# Side-chain swaps in a minibinder against an antibiotic biosynthesis monooxygenase

The starting design was a helical, 72-residue minibinder with no reliably defined position on its target, an antibiotic biosynthesis monooxygenase from Pseudomonadota. All structures and binding effects described here were computed, and none was measured.

Target: MSNDLAALSPAPVFRIDKFVVPAEVRATFIAQMQRIQATLRTLPGCQRTLVLDQTGGSGEFNVLTLVEWANEEAVASAAVVVKKKFADEGFDPAAFTRNAGVRSDQGFYAVA

Starting binder: LKEEIRKAAKRYDPKMTESQVDQMVKLMLIFMKAAREHVEEARHHHHHYEEVKKMYFGMTLDEIVAFMAGFP

Here is the predicted structure of the unmutated complex.
């Protein structure tokens, strides 16, 4: 039986987070997401970042973020680097989001 | 180890599909490998070795799952 060579797959991995952001902190939240993504863009395998502000429709999530990674290894390696960097800065993204009263739906996606 | 990771992923989010759990297993195995390499690099170059080791090896599987799921 072959080993799971799919774990080394070159297929891009998308991290897409969906947020319900209170109106009073929306601009600040977007700015912080942009700052986080600026850090991510410096990491190997980060191919695209977007912070999306809802302009219409009836969907409940008013801010989305998208980060495209070249492959699963890039995601996992970036997580190691980001963990150290944010710890050194005293920044906790999850605590920031929670303290702002933001509800989130976070996931990984692939091209279908 | 894979079965313990699967259990941790389902504790974190019981609504995960089997495909989502499989992906989490893959990501966690790669993360743990990268973390070990980071610790070994710190030991070899004498750069804050104990600090780096504590950062990763003190984490439970549940903590790693939560970190990977919340990683922006």
């Amino acid at each position: 039986m072959s080993n799971d060579l799919a774990a080394l797959s070159p297929a891009p991995v998308f991290r897409i987070d969906k947020f319900v952001v209170p109106a009073e902190v929306r601009a600040t939240f977007i700015a912080q997401m942009q700052r986080i993504q600026a850090t991510l863009r410096t990491l190997p395998g980060c191919q695209r970042t977007l912070v999306l502000d809802q302009t219409g429709g009836s969907g409940e999530f008013n801010v989305l973020t998208l980060v495209e990674w070249a492959n699963e290894e890039a995601v996992a390696s970036a997580a190691v680097v980001v963990k150290k960097k944010f710890a050194d800065e005293g920044f906790d993204p999850a605590a920031f989001t929670r303290n702002a009263g933001v509800r989130s739906d976070q996931g990984f996606y692939a091209v279908a | 180890l894979k079965e313990e990771i699967r259990k941790a992923a389902k504790r974190y989010d019981p609504k995960m599909t089997e495909s989502q759990v499989d992906q989490m297993v893959k990501l966690m195995l790669i993360f743990m490998k990268a973390a070990r390499e980071h610790v070994e690099e710190a030991r070899h170059h004498h750069h804050h070795y104990e600090e780096v080791k504590k950062m990763y090896f003190g984490m439970t599987l549940d903590e790693i799952v939560a970190f990977m799921a919340g990683f922006p």

Each variant was built from and compared with the reference, the best design up to that point.

## Leu27→Asn and Pro72→Tyr

Swapping Leu27→Asn in binder helix 2 and Pro72→Tyr at the C-terminus was predicted to impair binding. Neither design had a dependable pose, so contacts could not explain the difference.

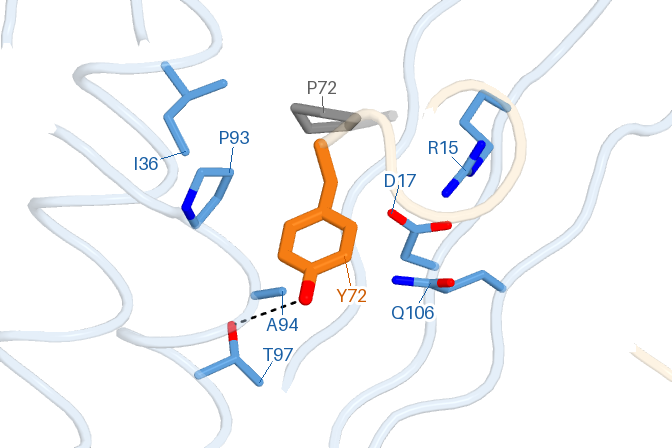
Pro72→Tyr, with the old side chain gray, the new one orange and target residues, including Arg15, Ile36 and Pro93, blue. Each close-up shows one of several predicted models, with close polar atoms joined by dashes; the discussion ignores those that don't recur across predictions.

## Lys26→Glu and Ala35→Val

With Lys26→Glu and Ala35→Val, both in helix 2, the modelled interaction got weaker. One swap reversed a charge and the other added a branched side chain less suited to helices, but the binder's placement remained unresolved, as did the cause.

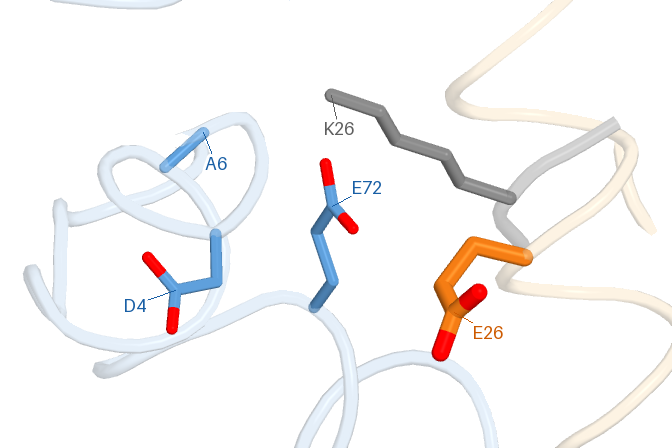
Lys26→Glu beside target Asp4, Ala6 and Glu72.

## Lys26→Arg

Lys26→Arg alone was predicted to improve binding greatly. The binder now took a defined pose, with Arg26 forming a salt bridge to target Glu72. Lysine is also positive, so the advantage probably lay in arginine's reach and its ability to offer a carboxylate paired hydrogen bonds. This acidic neighbour might also have disfavoured the earlier glutamate. The variant became the reference.

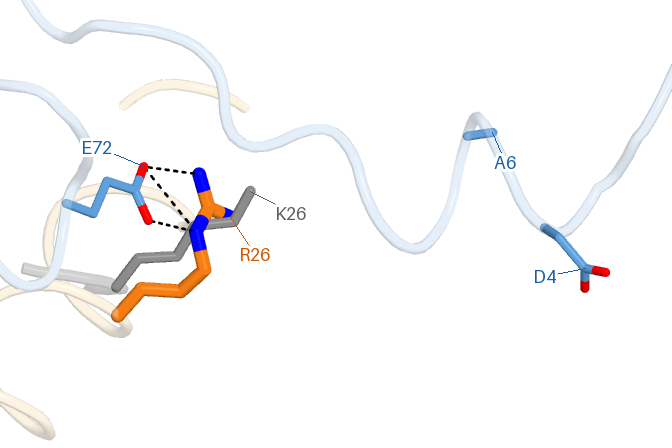
Lys26→Arg with target Asp4, Ala6 and Glu72.

## Val52→Glu

In helix 3, Val52→Glu made the modelled interaction much weaker. Valine had only grazed target Lys84, and glutamate found no lasting partner despite its complementary charge. Binder Ile30, His38 and Met55 lost contacts while Phe57 moved against the target, suggesting a wider rearrangement.

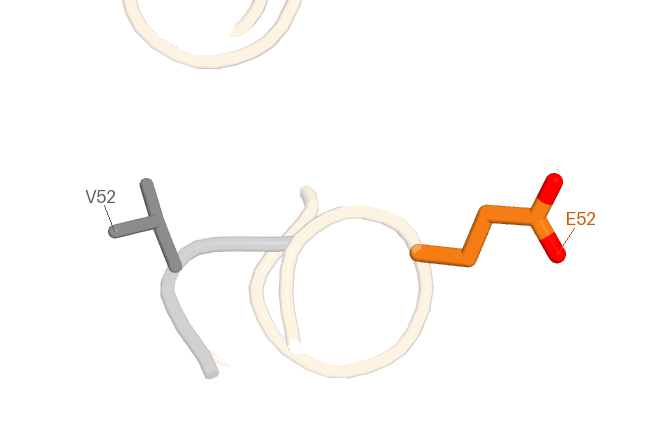
Val52→Glu, with the old binder overlaid on the new pose and no target residue near enough to draw.

## Ile30→Leu and His38→Asp

The helix 2 swaps Ile30→Leu and His38→Asp were expected to reduce affinity. Isoleucine had rested against target Glu72, Glu73 and Ala76, whereas leucine kept only Glu72. Asp38 retained target Val80 and added a salt bridge to Lys84, which apparently did not offset the packing lost at binder positions 30, 68 and 72.

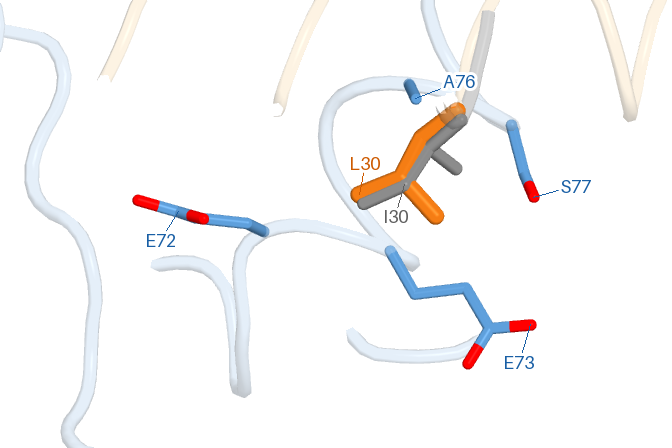
Ile30→Leu near target Glu72, Glu73, Ala76 and Ser77.

## Gln23→Asn and Tyr56→Glu

Together, Gln23→Asn in helix 2 and Tyr56→Glu in helix 3 were predicted to impair binding severely, and the pose became uncertain. Gln23 had been peripheral, but Tyr56 had hydrogen-bonded to the backbone of target Val80 and lain against Val80 and Lys83. Losing the tyrosine was the likelier cause, though it was not tested alone.

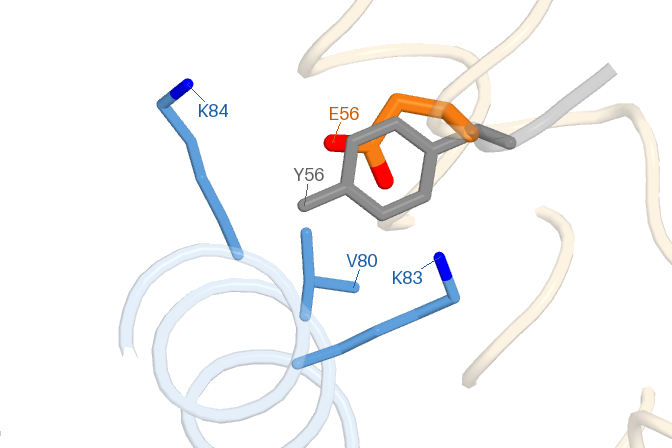
Tyr56→Glu with target Val80, Lys83 and Lys84.

## Leu27→Phe and His38→Phe

The modelled interaction got stronger with Leu27→Phe and His38→Phe in helix 2. Phe27 kept leucine's target partners, Glu72, Val75 and Phe108. Phe38 held target Val80 and also reached Lys84, whose hydrocarbon stem can support a nonpolar ring. Elsewhere, binder Tyr56 gained a hydrogen bond to that lysine's backbone, and binder Phe71 reached target Leu40. Both swaps were carried forward.

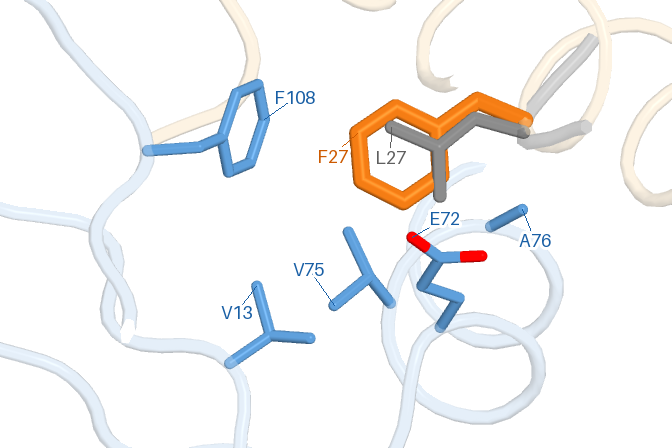
Leu27→Phe among target Glu72, Val75 and Phe108.

## Gln23→Leu and Gly70→His

Pairing Gln23→Leu with Gly70→His in helix 4 was predicted to impair binding. Both positions had scarcely met the target; now Leu23 leaned on its Glu72 and His70 hydrogen-bonded to its Gln106. Binder Phe71, however, lost target Leu40, so replacing the flexible glycine may have shifted the tail.

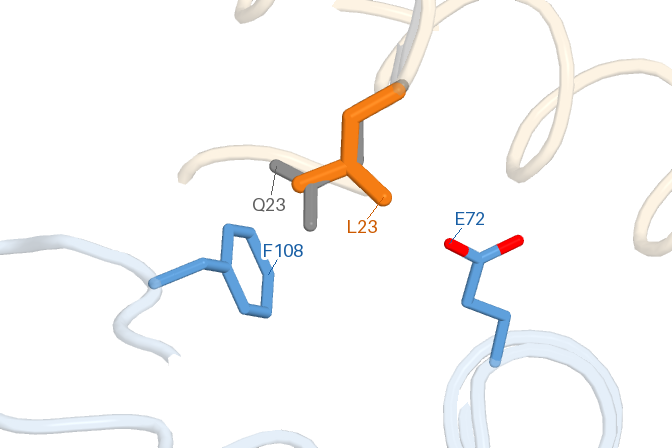
Gln23→Leu beside target Glu72 and Phe108.

## Phe27→Leu

The reversion Phe27→Leu left predicted binding about the same, and the reference was kept. Leucine still met target Glu72 and Phe108, though not Val75. This pointed to Phe38 as the main source of the earlier gain. Binder Phe71 again lost target Leu40, so that loss alone was unlikely to explain the preceding result.

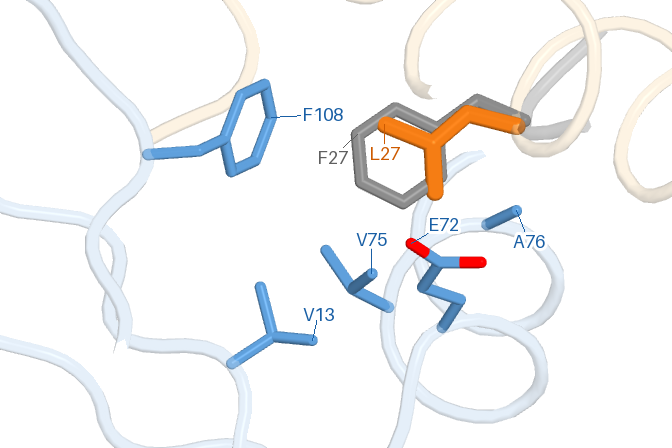
Phe27→Leu with target Glu72, Val75 and Phe108.

## Phe27→Pro and Phe71→Ser

A large drop in affinity was expected from Phe27→Pro with Phe71→Ser in the C-terminal loop. Proline, which tends to disrupt helices, held none of Phe27's contacts. Ser71 preserved the backbone hydrogen bond to target Arg15 but vacated a hydrophobic pocket formed by target Leu40, Trp69, Val75, Ala78, Ala79 and Val82. Either loss could have been costly.

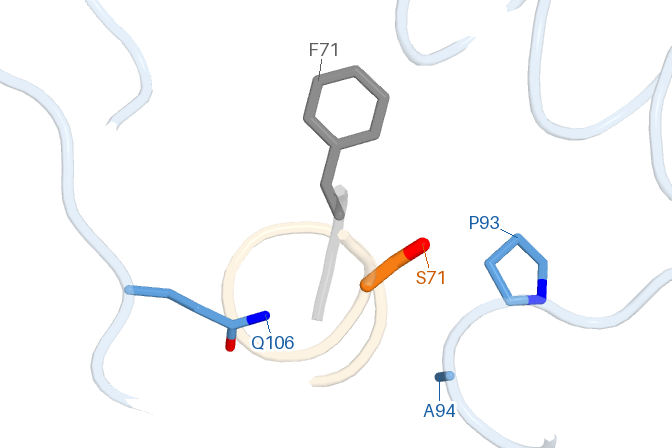
Phe71→Ser, with the old binder overlaid on the new pose and target Pro93, Ala94 and Gln106 drawn.

## Ala35→Leu and Phe67→Tyr

Combining Ala35→Leu with Phe67→Tyr in helix 4 made the modelled interaction far weaker. Tyr67 kept the ring's packing against target Ala79 and Lys83 and added hydrogen bonds to their backbones. Leu35, like alanine, touched target Val80, but binder Tyr56 lost its packing there, possibly crowded out by the larger side chain.

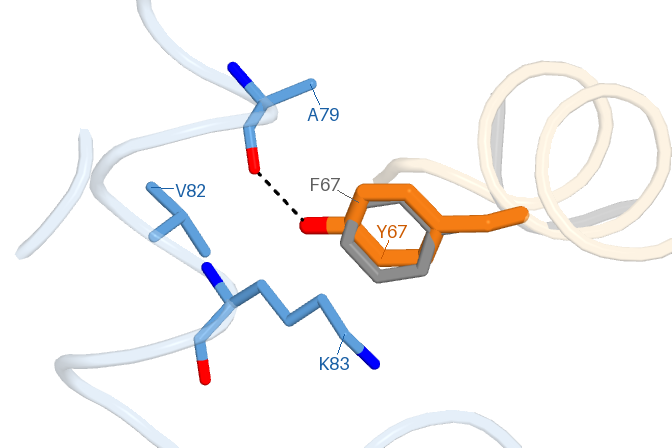
Phe67→Tyr near target Ala79, Val82 and Lys83.

## Tyr56→Ile and Ala69→Leu

Tyr56→Ile plus Ala69→Leu in helix 4 was expected to reduce affinity sharply. Isoleucine retained target Lys83 but lost the packing against Val80 and, lacking a hydroxyl, the hydrogen bonds to the Val80 and Lys84 backbones. Leu69 kept its backbone bond to target Arg15 and reached Phe108, while binder Phe71 lost part of its pocket. Both disturbances plausibly contributed.

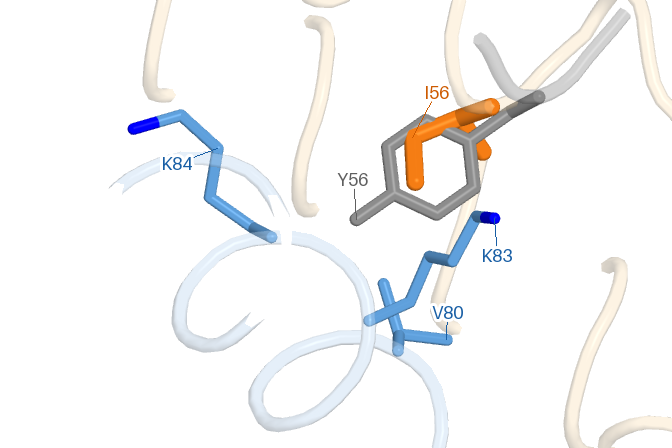
Tyr56→Ile beside target Val80, Lys83 and Lys84.

## Phe27→Leu and Met55→Arg

Predicted binding was greatly impaired by Phe27→Leu with Met55→Arg in helix 3. Leu27 kept the ring's partners and had been neutral alone, which implicated Arg55. Methionine had lain along target Lys83 and Lys84; arginine made no persistent contact, probably because those lysines repelled it.

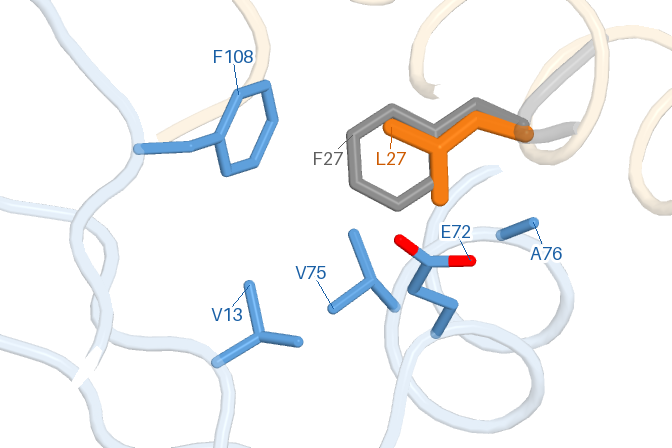
Phe27→Leu near target Glu72, Val75 and Phe108.

## Met59→Arg

The single swap Met59→Arg, in the loop after helix 3, left the modelled interaction much weaker. Methionine had nestled against target Lys83, and arginine put a positive charge beside it instead. Trading nonpolar contact for repulsion was the likely penalty.

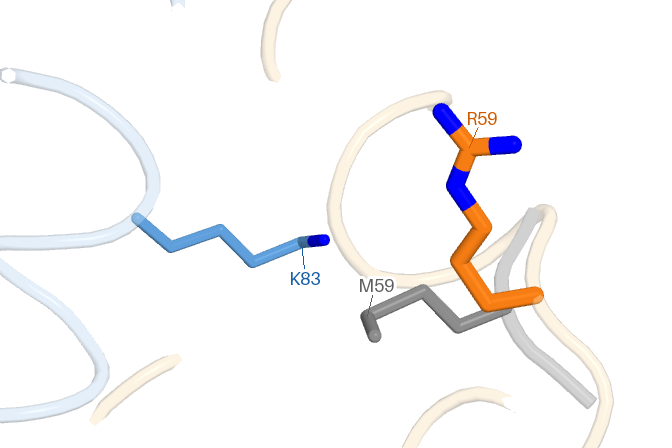
Met59→Arg next to target Lys83.

## Met28→Thr and Phe67→Tyr

Met28→Thr in helix 2 with Phe67→Tyr was expected to enhance affinity, and both entered the reference. Neither residue at position 28 engaged the target consistently. Tyr67 again added hydrogen bonds to the backbones of target Ala79 and Lys83, this time with no packing lost elsewhere. Those bonds may have helped, and Leu35 now looked the likelier source of the earlier setback, but an indirect effect of Thr28 could not be excluded.

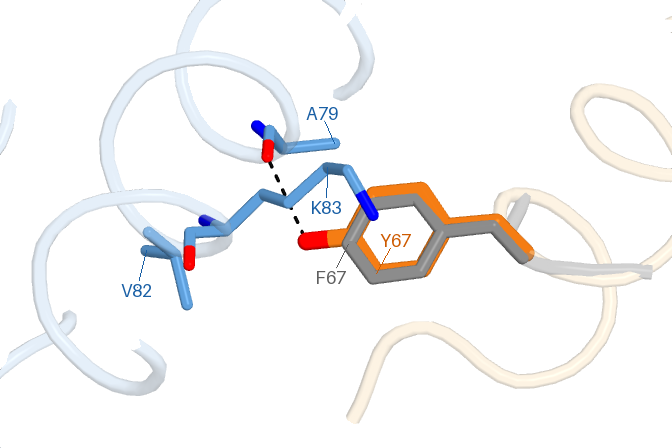
Phe67→Tyr with target Ala79, Val82 and Lys83.

## Phe27→Tyr and Ala34→Leu

With Phe27→Tyr and Ala34→Leu in helix 2, the modelled interaction got weaker. Tyr27 kept the same partners, whereas position 34 exchanged target Val80 for Ala76 and Ser77. Binder Ala35 also lost target Val80, and binder Phe71 lost target Val75. The bulkier leucine may have prevented a close fit between the helices, although the hydroxyl's effect was not separated.

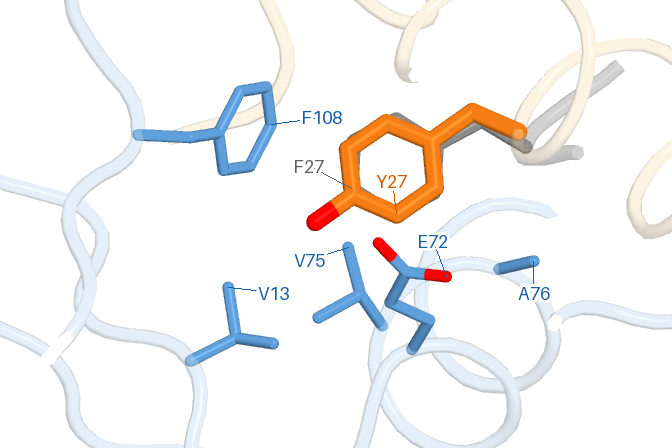
Phe27→Tyr among target Glu72, Val75 and Phe108.

## Phe31→Leu and Phe71→Ala

Phe31→Leu in helix 2 with Phe71→Ala was predicted to impair binding greatly. Phe31 had pressed against target Ala79 and Val80, which leucine only brushed. Ala71 kept the backbone bond to target Arg15 but, like serine, could not fill the pocket. Lost hydrophobic packing was the probable cause, with each swap's share unknown.

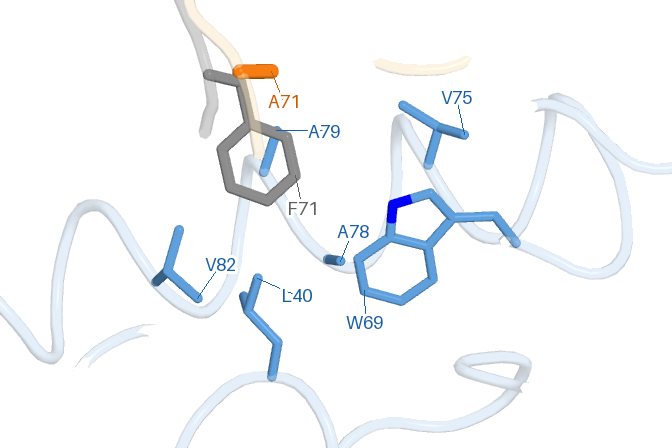
Phe71→Ala with target Leu40, Trp69, Val75, Ala78, Ala79 and Val82.

## The final design and what this target favours

The best design carried Lys26→Arg, Leu27→Phe, Met28→Thr, His38→Phe and Phe67→Tyr. Its modelled interaction was far stronger than that of the start, with a confidently predicted interface.

Final binder: LKEEIRKAAKRYDPKMTESQVDQMVRFTLIFMKAAREFVEEARHHHHHYEEVKKMYFGMTLDEIVAYMAGFP

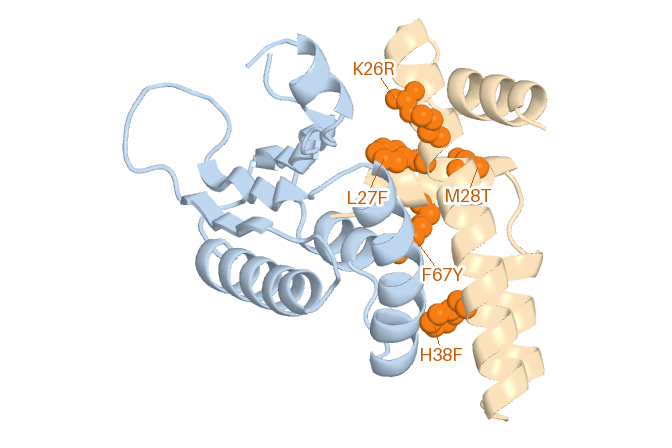
The final complex, with the target pale blue, the binder pale orange and side chains that differ from the start as orange spheres.

The predictions favoured a mostly nonpolar binder face along the target helix from Glu72 to Lys84, with binder Arg26 pairing with the glutamate. On the binder, position 27 accepted leucine or phenylalanine, and phenylalanine suited 38. Paired swaps gave less direct support for Ile30, Phe31, small residues at 34 and 35, a pocket-filling ring at 71, and tyrosines at 56 and 67 that combined packing with hydrogen bonds to the target backbone.

Near target Lys83 and Lys84, the predictions favoured nonpolar side chains such as binder Val52, Met55 and Met59. They argued against glutamate at 52, arginine at 55 or 59, and adding polar contacts at the expense of existing packing.